The target is the UPF0102 protein DXB92_02795 from Eubacteriales.

Target sequence: MKTTEIGRLGETAVCRQLEQQGYSIVRRNFCVRGGEIDIIAENGEYLAFVEVKTRKPNSLTSGFDDVTAKKQARLIQTAAVWCAEHPTELQPRFDIACVVMQGKQILSVDYLENAFDTTGSDFIF

Starting minibinder sequence: MTAEERAERDIRMYYLMLRIAVKYARKRGPALVARTREAAERQAERKPKEYGTPEFKQRVEDIFAQ

Here is the predicted structure of the unmutated complex.
Amino acid sequence: MKTTEIGRLGETAVCRQLEQQGYSIVRRNFCVRGGEIDIIAENGEYLAFVEVKTRKPNSLTSGFDDVTAKKQARLIQTAAVWCAEHPTELQPRFDIACVVMQGKQILSVDYLENAFDTTGSDFIF
Amino acid sequence: MTAEERAERDIRMYYLMLRIAVKYARKRGPALVARTREAAERQAERKPKEYGTPEFKQRVEDIFAQ
């Protein structure tokens, strides 16, 4: 089974969970030079930019701990490009979904809203 | 987290995103800059308690002036 197929199954599971929670999926796999966003979803208040990470059940690390400041800045810049091209009245929010998979089987979807801490950050873009 | 603390977090993220979006829009042309400004104005109309303040209006004007 290919790693790309596992990734797509994980993203689909996250999309299904978001839809169950009242989100509409706006875009999957948005790519620009220098960045990409796995899922863009909206409800009546938030425009959620979601990073999806997959891991095996015996992984010793949490998927939530692996997004570096550099990766966060890249995601924020990519999301801002989306918002410039698709102006919105919704509040942007950056989320991480961690999908635990064994083969093609989804064991869990753990979702963290507002995963990026920008307090005291002076990102230069 | 209190409602006030959530609003402060959200508006800080909004300003960061707007700064980047305006910088990008300037490279693309004045029509996209105008649409970006209109979106910020609609944000204030949508949530007047949080985004309809003189502070928000001034901060948005500062962002577009850069």

Every structure and every effect on binding described here comes from computation, and none has been measured.

Problem: Round 1 puts glutamate in place of Tyr24, in the binder's first helix. The tyrosine lies against target Val81, Ala84 and Glu85 and hydrogen-bonds to Glu85. How does this compare with the starting design?

Solution: The variant is predicted to bind more tightly and becomes the baseline, the design on which further mutations are made. Glu24 still touches Val81 and forms a hydrogen bond with target Gln77, which may be a better polar partner for this position.

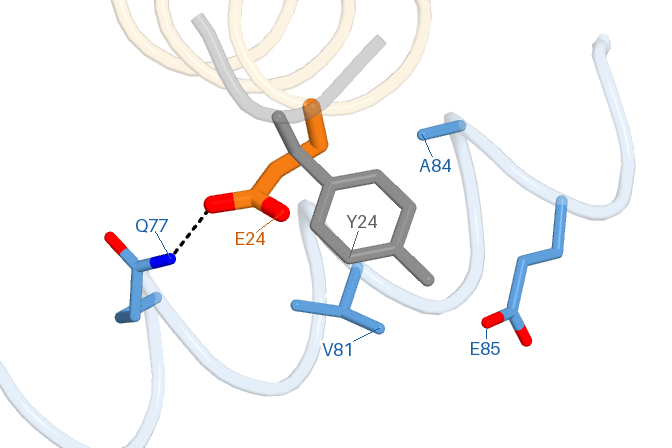
Glutamate (orange) in place of binder Tyr24 (gray), with target Gln77, Val81, Ala84 and Glu85 in blue. Each close-up shows one of several predicted models, with close polar atoms joined by dashes; the text goes by what most predictions agree on, which may be fewer bonds.

Problem: Round 2 tries threonine in place of Lys23 and glutamate in place of Arg46. The lysine hydrogen-bonds to the backbone of target Phe125. The arginine, in the second helix, rests on target Glu89 and bonds to its backbone. What follows?

Solution: The pair is expected to hurt greatly, so the baseline stays. Both hydrogen bonds vanish, and Thr23 finds no lasting partner. Glu46 remains against Glu89, where like charges may repel, but either mutation could be responsible.

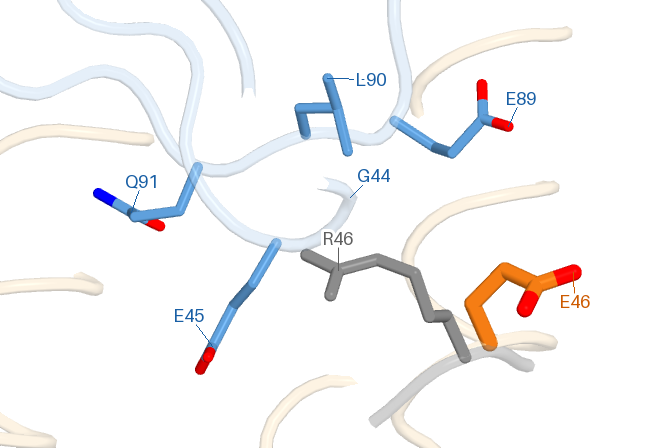
Glutamate in place of binder Arg46, near target Gly44, Glu45 and Glu89.

Problem: Ala39, in the binder's second helix, sits against Pro87 and Thr88 of a target loop. What does arginine in place of Ala39 do in round 3?

Solution: It ranks far lower and is dropped. Arg39 keeps the Pro87 contact and gains a salt bridge with target Glu89, but leaves Thr88. The loop probably lies too close to accommodate a long side chain comfortably, even one of complementary charge.

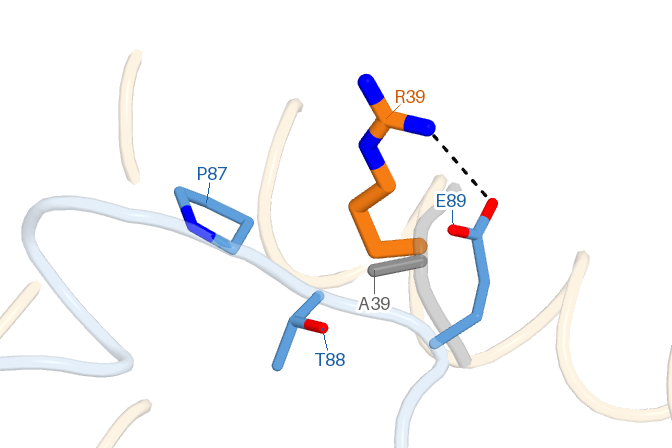
Arginine in place of binder Ala39, beside target Pro87, Thr88 and Glu89.

Problem: Round 4 alters the first helix, with tyrosine in place of Met13 and isoleucine in place of Glu24. The methionine contacts target Phe94, Asp117 and Thr118, while the glutamate meets target Gln77 and Val81. How does the design fare?

Solution: It is expected to be a much weaker binder and is set aside. Tyr13 loses Asp117 but bonds to the backbone of target Phe116. Ile24 touches target Ala80, Val81 and Ala84 but cannot hydrogen-bond to Gln77. The cost may lie in that missing bond, in exchanging a flexible chain for a rigid ring, or in both.

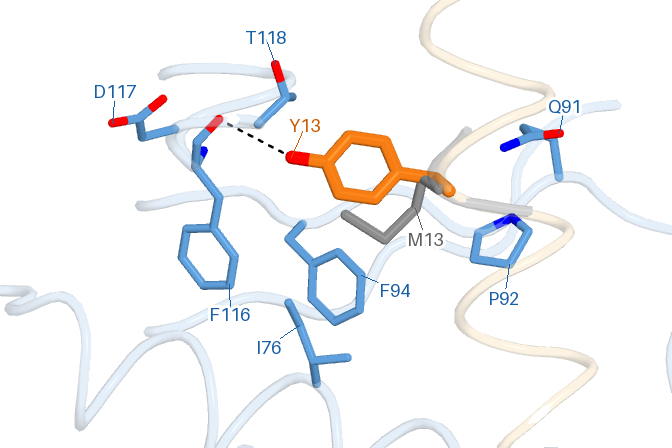
Tyrosine in place of binder Met13, among target Phe94, Phe116, Asp117 and Thr118.

Problem: In the binder's second helix, Arg35 leans on target Pro87 and Arg42 forms a salt bridge with target Glu89. What happens in round 5, with phenylalanine in place of Arg35 and histidine in place of Arg42?

Solution: By the model, this variant is far less likely to bind, and it is discarded. It cannot be placed reliably on the target, so its contacts are unknown. Removing positive charge near an acidic loop is one plausible cause.

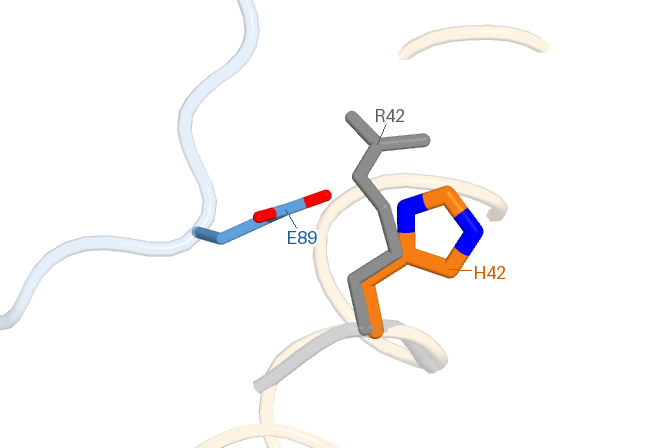
Histidine in place of binder Arg42, with target Glu89.

Problem: Round 6 brings serine in place of Asp10, in the first helix, and asparagine in place of Tyr51, in the third. Both original residues hydrogen-bond with target Gln91, and the aspartate also bonds to target Tyr46. What is the effect?

Solution: The design is predicted to bind more weakly, leaving the baseline unchanged. Ser10 only grazes Gln91, and Asn51 has no consistent contact. Both are polar, but they seem too short to maintain the original hydrogen bonds.

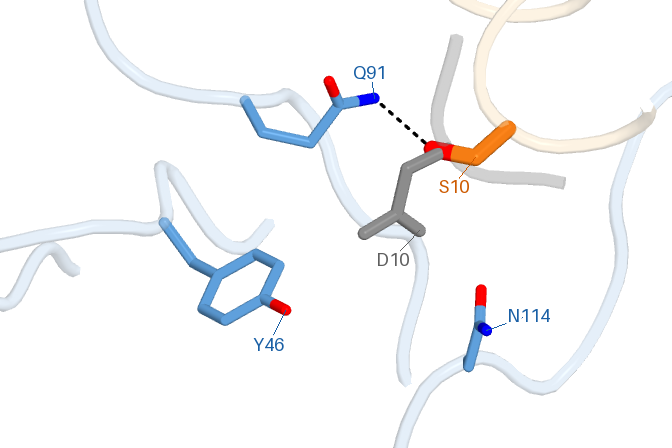
Serine in place of binder Asp10, near target Tyr46, Gln91 and Asn114.

Problem: Gln43, in the binder's second helix, lies alongside target Glu89. How does round 7 turn out, with isoleucine in place of Gln43?

Solution: The mutation is expected to help and joins Glu24 in the baseline. Ile43 touches the same target residue, so the contacts do not explain the gain. A less flexible, nonpolar side chain may simply sit better against the carbon portion of Glu89.

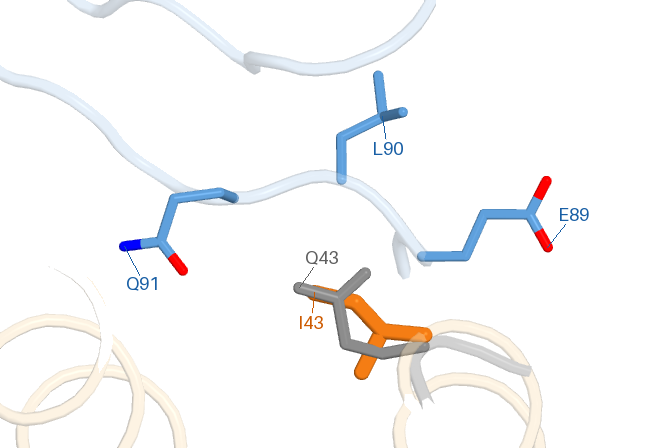
Isoleucine in place of binder Gln43, beside target Glu89, Leu90 and Gln91.

Problem: Round 8 combines serine in place of Tyr14 with leucine in place of Ile20, both in the first helix. The tyrosine brushes target Gln91 and Pro92, and the isoleucine rests against target Ala80 and Phe125. Where does this variant rank?

Solution: It ranks about level with the baseline and is not adopted. Ser14 hydrogen-bonds to Gln91 and Leu20 keeps the isoleucine's partners, while binder Arg12 loses its bond to target Thr119. Small gains and losses may cancel.

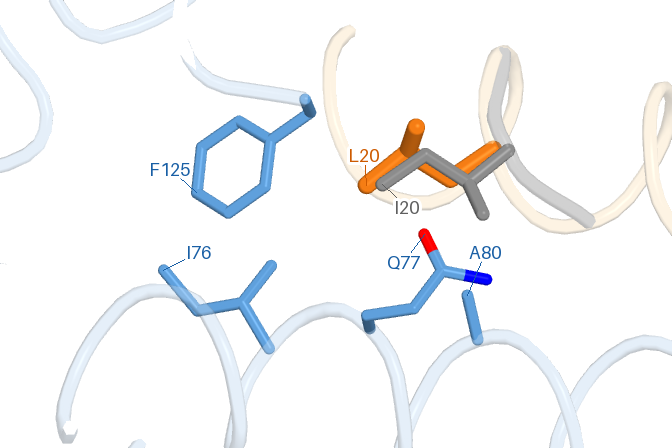
Leucine in place of binder Ile20, with target Ile76, Gln77, Ala80 and Phe125.

Problem: Round 9 has valine in place of Asp10 and histidine in place of Ala39. The aspartate hydrogen-bonds with target Tyr46 and Gln91, and the alanine adjoins target Pro87 and Thr88. What does the model predict?

Solution: It finds the variant much less likely to bind, and the baseline stands. No trustworthy arrangement of the complex emerges. Valine's side chain cannot hydrogen-bond, and histidine may crowd the loop. These readings agree with rounds 6 and 3, though the effects cannot be separated here.

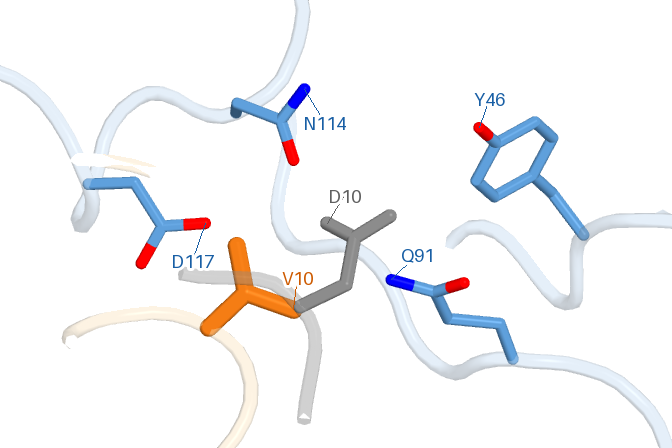
Valine in place of binder Asp10, near target Tyr46, Gln91, Asn114 and Asp117.

Problem: Leu32, in the binder's second helix, touches target Ala84 and Pro87, and Lys47, in the following loop, makes a salt bridge with target Glu45. What comes of round 10, with alanine in place of Leu32 and histidine in place of Lys47?

Solution: The result is expected to be a weaker binder and is not kept. Ala32 falls out of regular contact, and His47 hardly reaches Glu45. Lost nonpolar contact and lost charge pairing could each contribute.

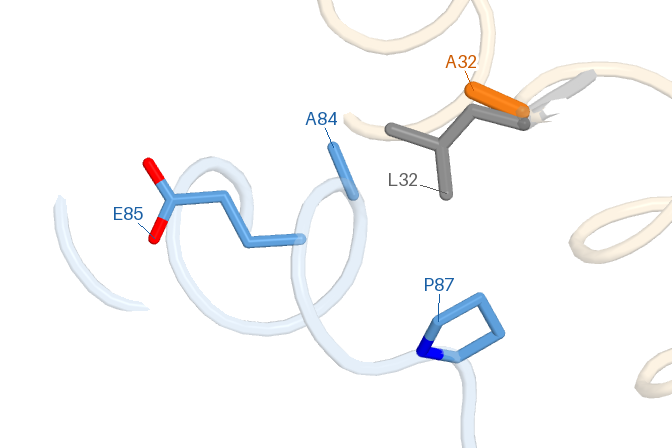
Alanine in place of binder Leu32, with target Ala84, Glu85 and Pro87.

Problem: Round 11 tests glutamate in place of Arg35, the second-helix residue that leans on target Pro87. How does the design respond?

Solution: It is predicted to bind far more weakly, so the arginine stays. Glu35 still touches Pro87, although binder Arg9 and Met13 lose contact with target Asp117. Charge is a likely explanation, since this stretch of the target carries Glu85 and Glu89 and may repel another acid.

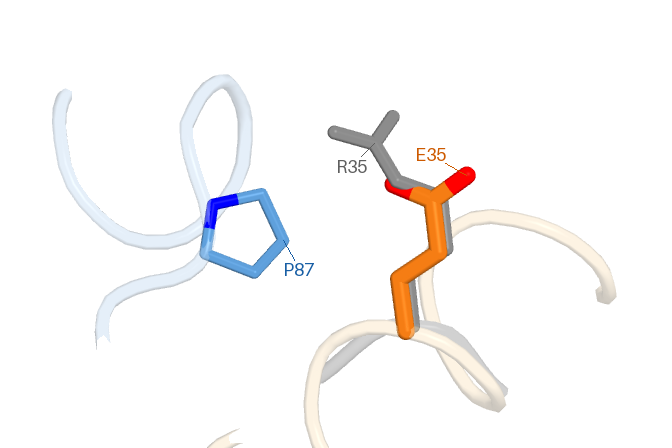
Glutamate in place of binder Arg35, beside target Pro87.

Problem: Round 12 uses methionine in place of Glu24 and phenylalanine in place of Leu32. The glutamate bonds to target Gln77 and touches Val81, while the leucine meets target Ala84 and Pro87. What do these mutations do?

Solution: Together they are expected to hurt, and neither is retained. Met24 lies against target Gln77, Ala80 and Val81 without the hydrogen bond, and Phe32 shifts to target Glu85. The missing bond may matter, as in round 4, or the ring may fit poorly where leucine sat.

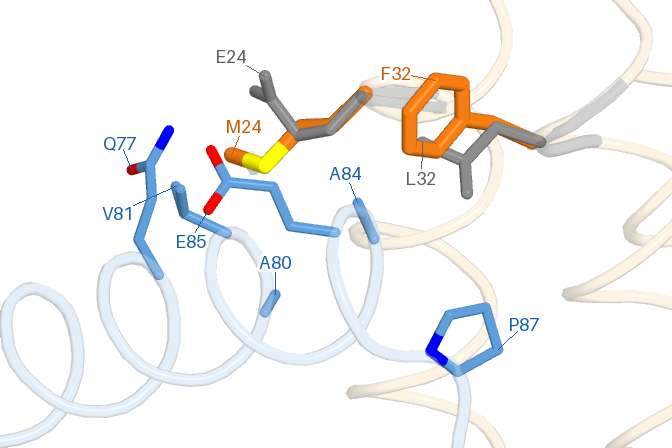
Methionine in place of binder Glu24 and phenylalanine in place of Leu32, with target Gln77, Val81, Ala84, Glu85 and Pro87.

Problem: Tyr15, in the binder's first helix, has no persistent contact with the target. What does leucine in place of Tyr15 do in round 13?

Solution: Predicted binding is about the same, and the baseline is retained. Leu15 also stays clear of the target, which probably explains the tolerance. Some contacts elsewhere drop out, including the bond from binder Asp10 to target Tyr46, so that bond alone may not be essential.

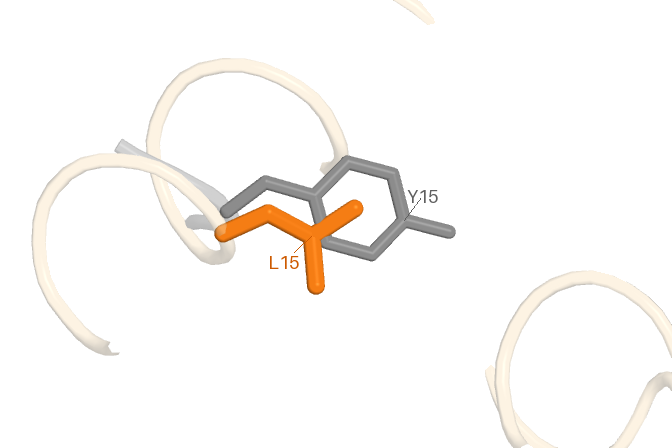
Leucine in place of binder Tyr15, with no target residue near enough to draw.

Problem: Round 14 sets alanine in place of Arg12 and glutamine in place of Met17, both in the first helix. The arginine hydrogen-bonds to target Thr119, and the methionine nestles among target Ile76, Ala79, Ala80, Pro92 and Phe94. How does this pair rank?

Solution: It ranks far lower and is rejected. The model cannot settle on how the two proteins meet. A polar amide in that hydrophobic pocket is the likelier problem, since the Thr119 bond disappears at little apparent cost in round 8, but neither mutation is tested alone.

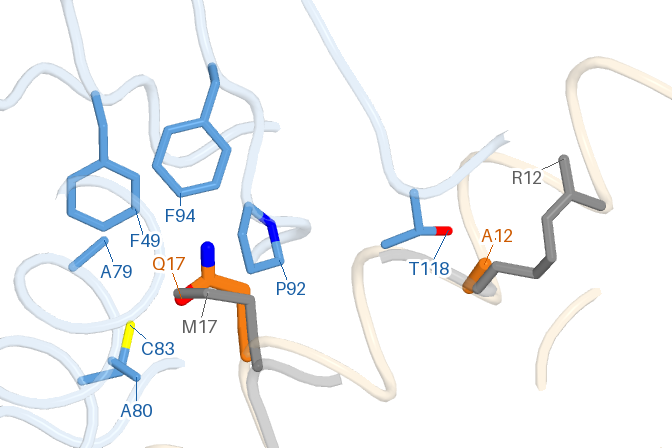
Glutamine in place of binder Met17 and alanine in place of Arg12, overlaid on the baseline's pose, with target Ala79, Ala80, Pro92, Phe94 and Thr118.

Problem: Round 15 pairs leucine in place of Ile20 with threonine in place of Ala21. These first-helix neighbours face the target, the isoleucine touching its Ala80 and Phe125 and the alanine its Cys83 and Ala84. What is the outcome?

Solution: The variant is expected to be a stronger binder, and both mutations enter the baseline. Leu20 keeps Phe125, binder Glu24 takes up the contact with Ala80, and Thr21 retains the alanine's partners. Threonine may fill the space against the target helix more fully, but the gain can be assigned only to the pair.

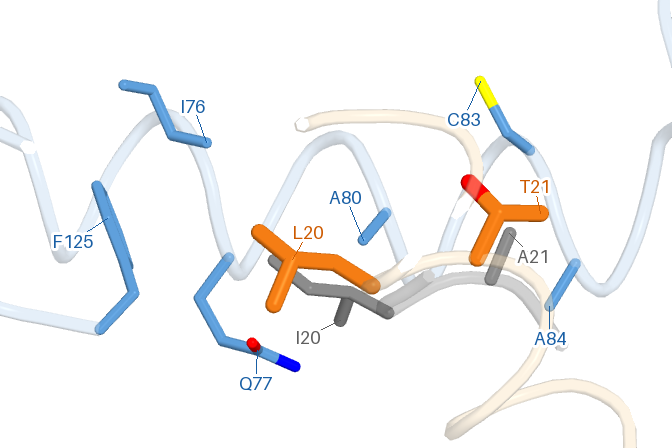
Leucine in place of binder Ile20 and threonine in place of Ala21, with target Ala80, Cys83, Ala84 and Phe125.

Problem: In round 16, the binder carries tyrosine in place of Lys47, the loop residue that forms a salt bridge with target Glu45. What changes?

Solution: The ranking hardly moves, and the lysine stays. Tyr47 makes only glancing contact with Glu45, suggesting that the salt bridge adds little. That points tentatively to the loss of binder Leu32 as the larger cost in round 10.

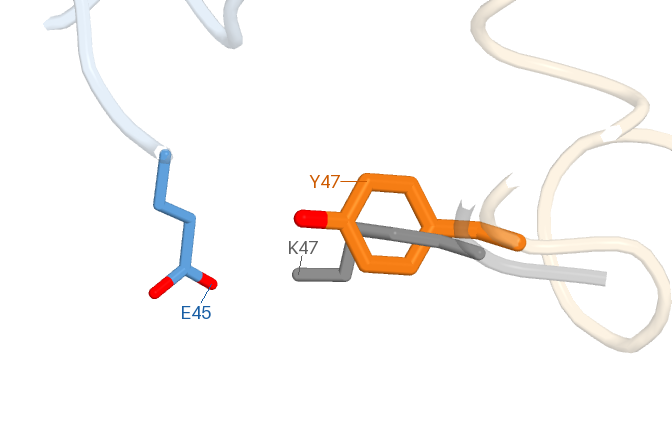
Tyrosine in place of binder Lys47, beside target Glu45.

Problem: Arg9, in the binder's first helix, rests against target Asn114. How does proline in place of Arg9 fare in round 17?

Solution: It is predicted to bind about as well as the baseline and is not carried forward. Pro9 leaves Asn114 and just skims target Thr118. Proline often disrupts helices, and the contacts do not show why it is tolerated here.

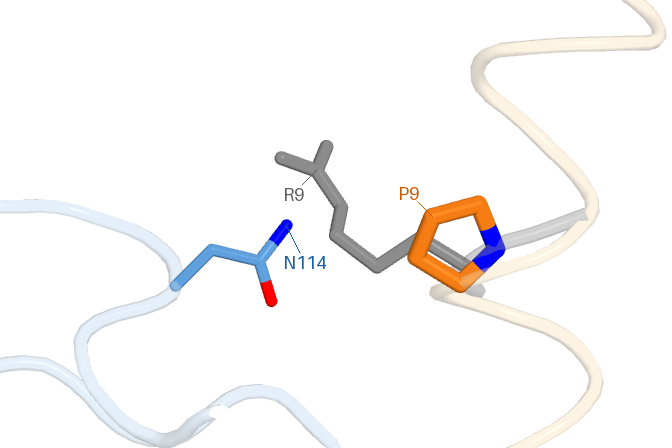
Proline in place of binder Arg9, near target Asn114.

The best design overall comes from round 15. It has leucine in place of Ile20, threonine in place of Ala21, glutamate in place of Tyr24 and isoleucine in place of Gln43. It ranks far higher than the starting design, and its interface is modelled with confidence.

Final sequence: MTAEERAERDIRMYYLMLRLTVKEARKRGPALVARTREAAERIAERKPKEYGTPEFKQRVEDIFAQ

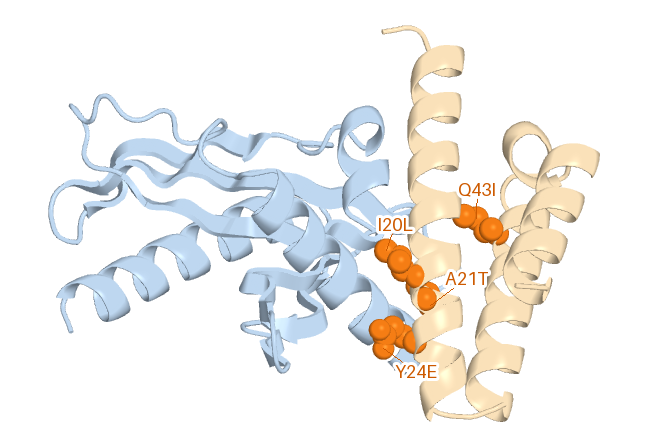
The whole final complex, with the target in pale blue, the binder in pale orange and the side chains that differ from the start as orange spheres.

Against this target, the predictions favor a first helix with a nonpolar centre. Binder Met17 occupies the pocket formed by target Ala79, Ala80, Pro92 and Phe94, flanked by binder Met13, Leu16 and Leu20, with Thr21 alongside. Polar side chains suit the edges, where binder Glu24 bonds to target Gln77, and binder Asp10 and Tyr51 bond to target Gln91.

Along the target loop from Pro87 to Glu89, the favored binder has leucine at 32, a small residue at 39, isoleucine at 43 and arginines at 35, 42 and 46. Binder positions 9, 15 and 47 each tolerate a substitution with little predicted effect.

The clearest things to avoid in the binder are bulk at 39 and negative charge at 35. Paired mutations also argue, less directly, against a polar residue at 17, an acid at 46, nonpolar replacements at 24 and giving up the aspartate at 10.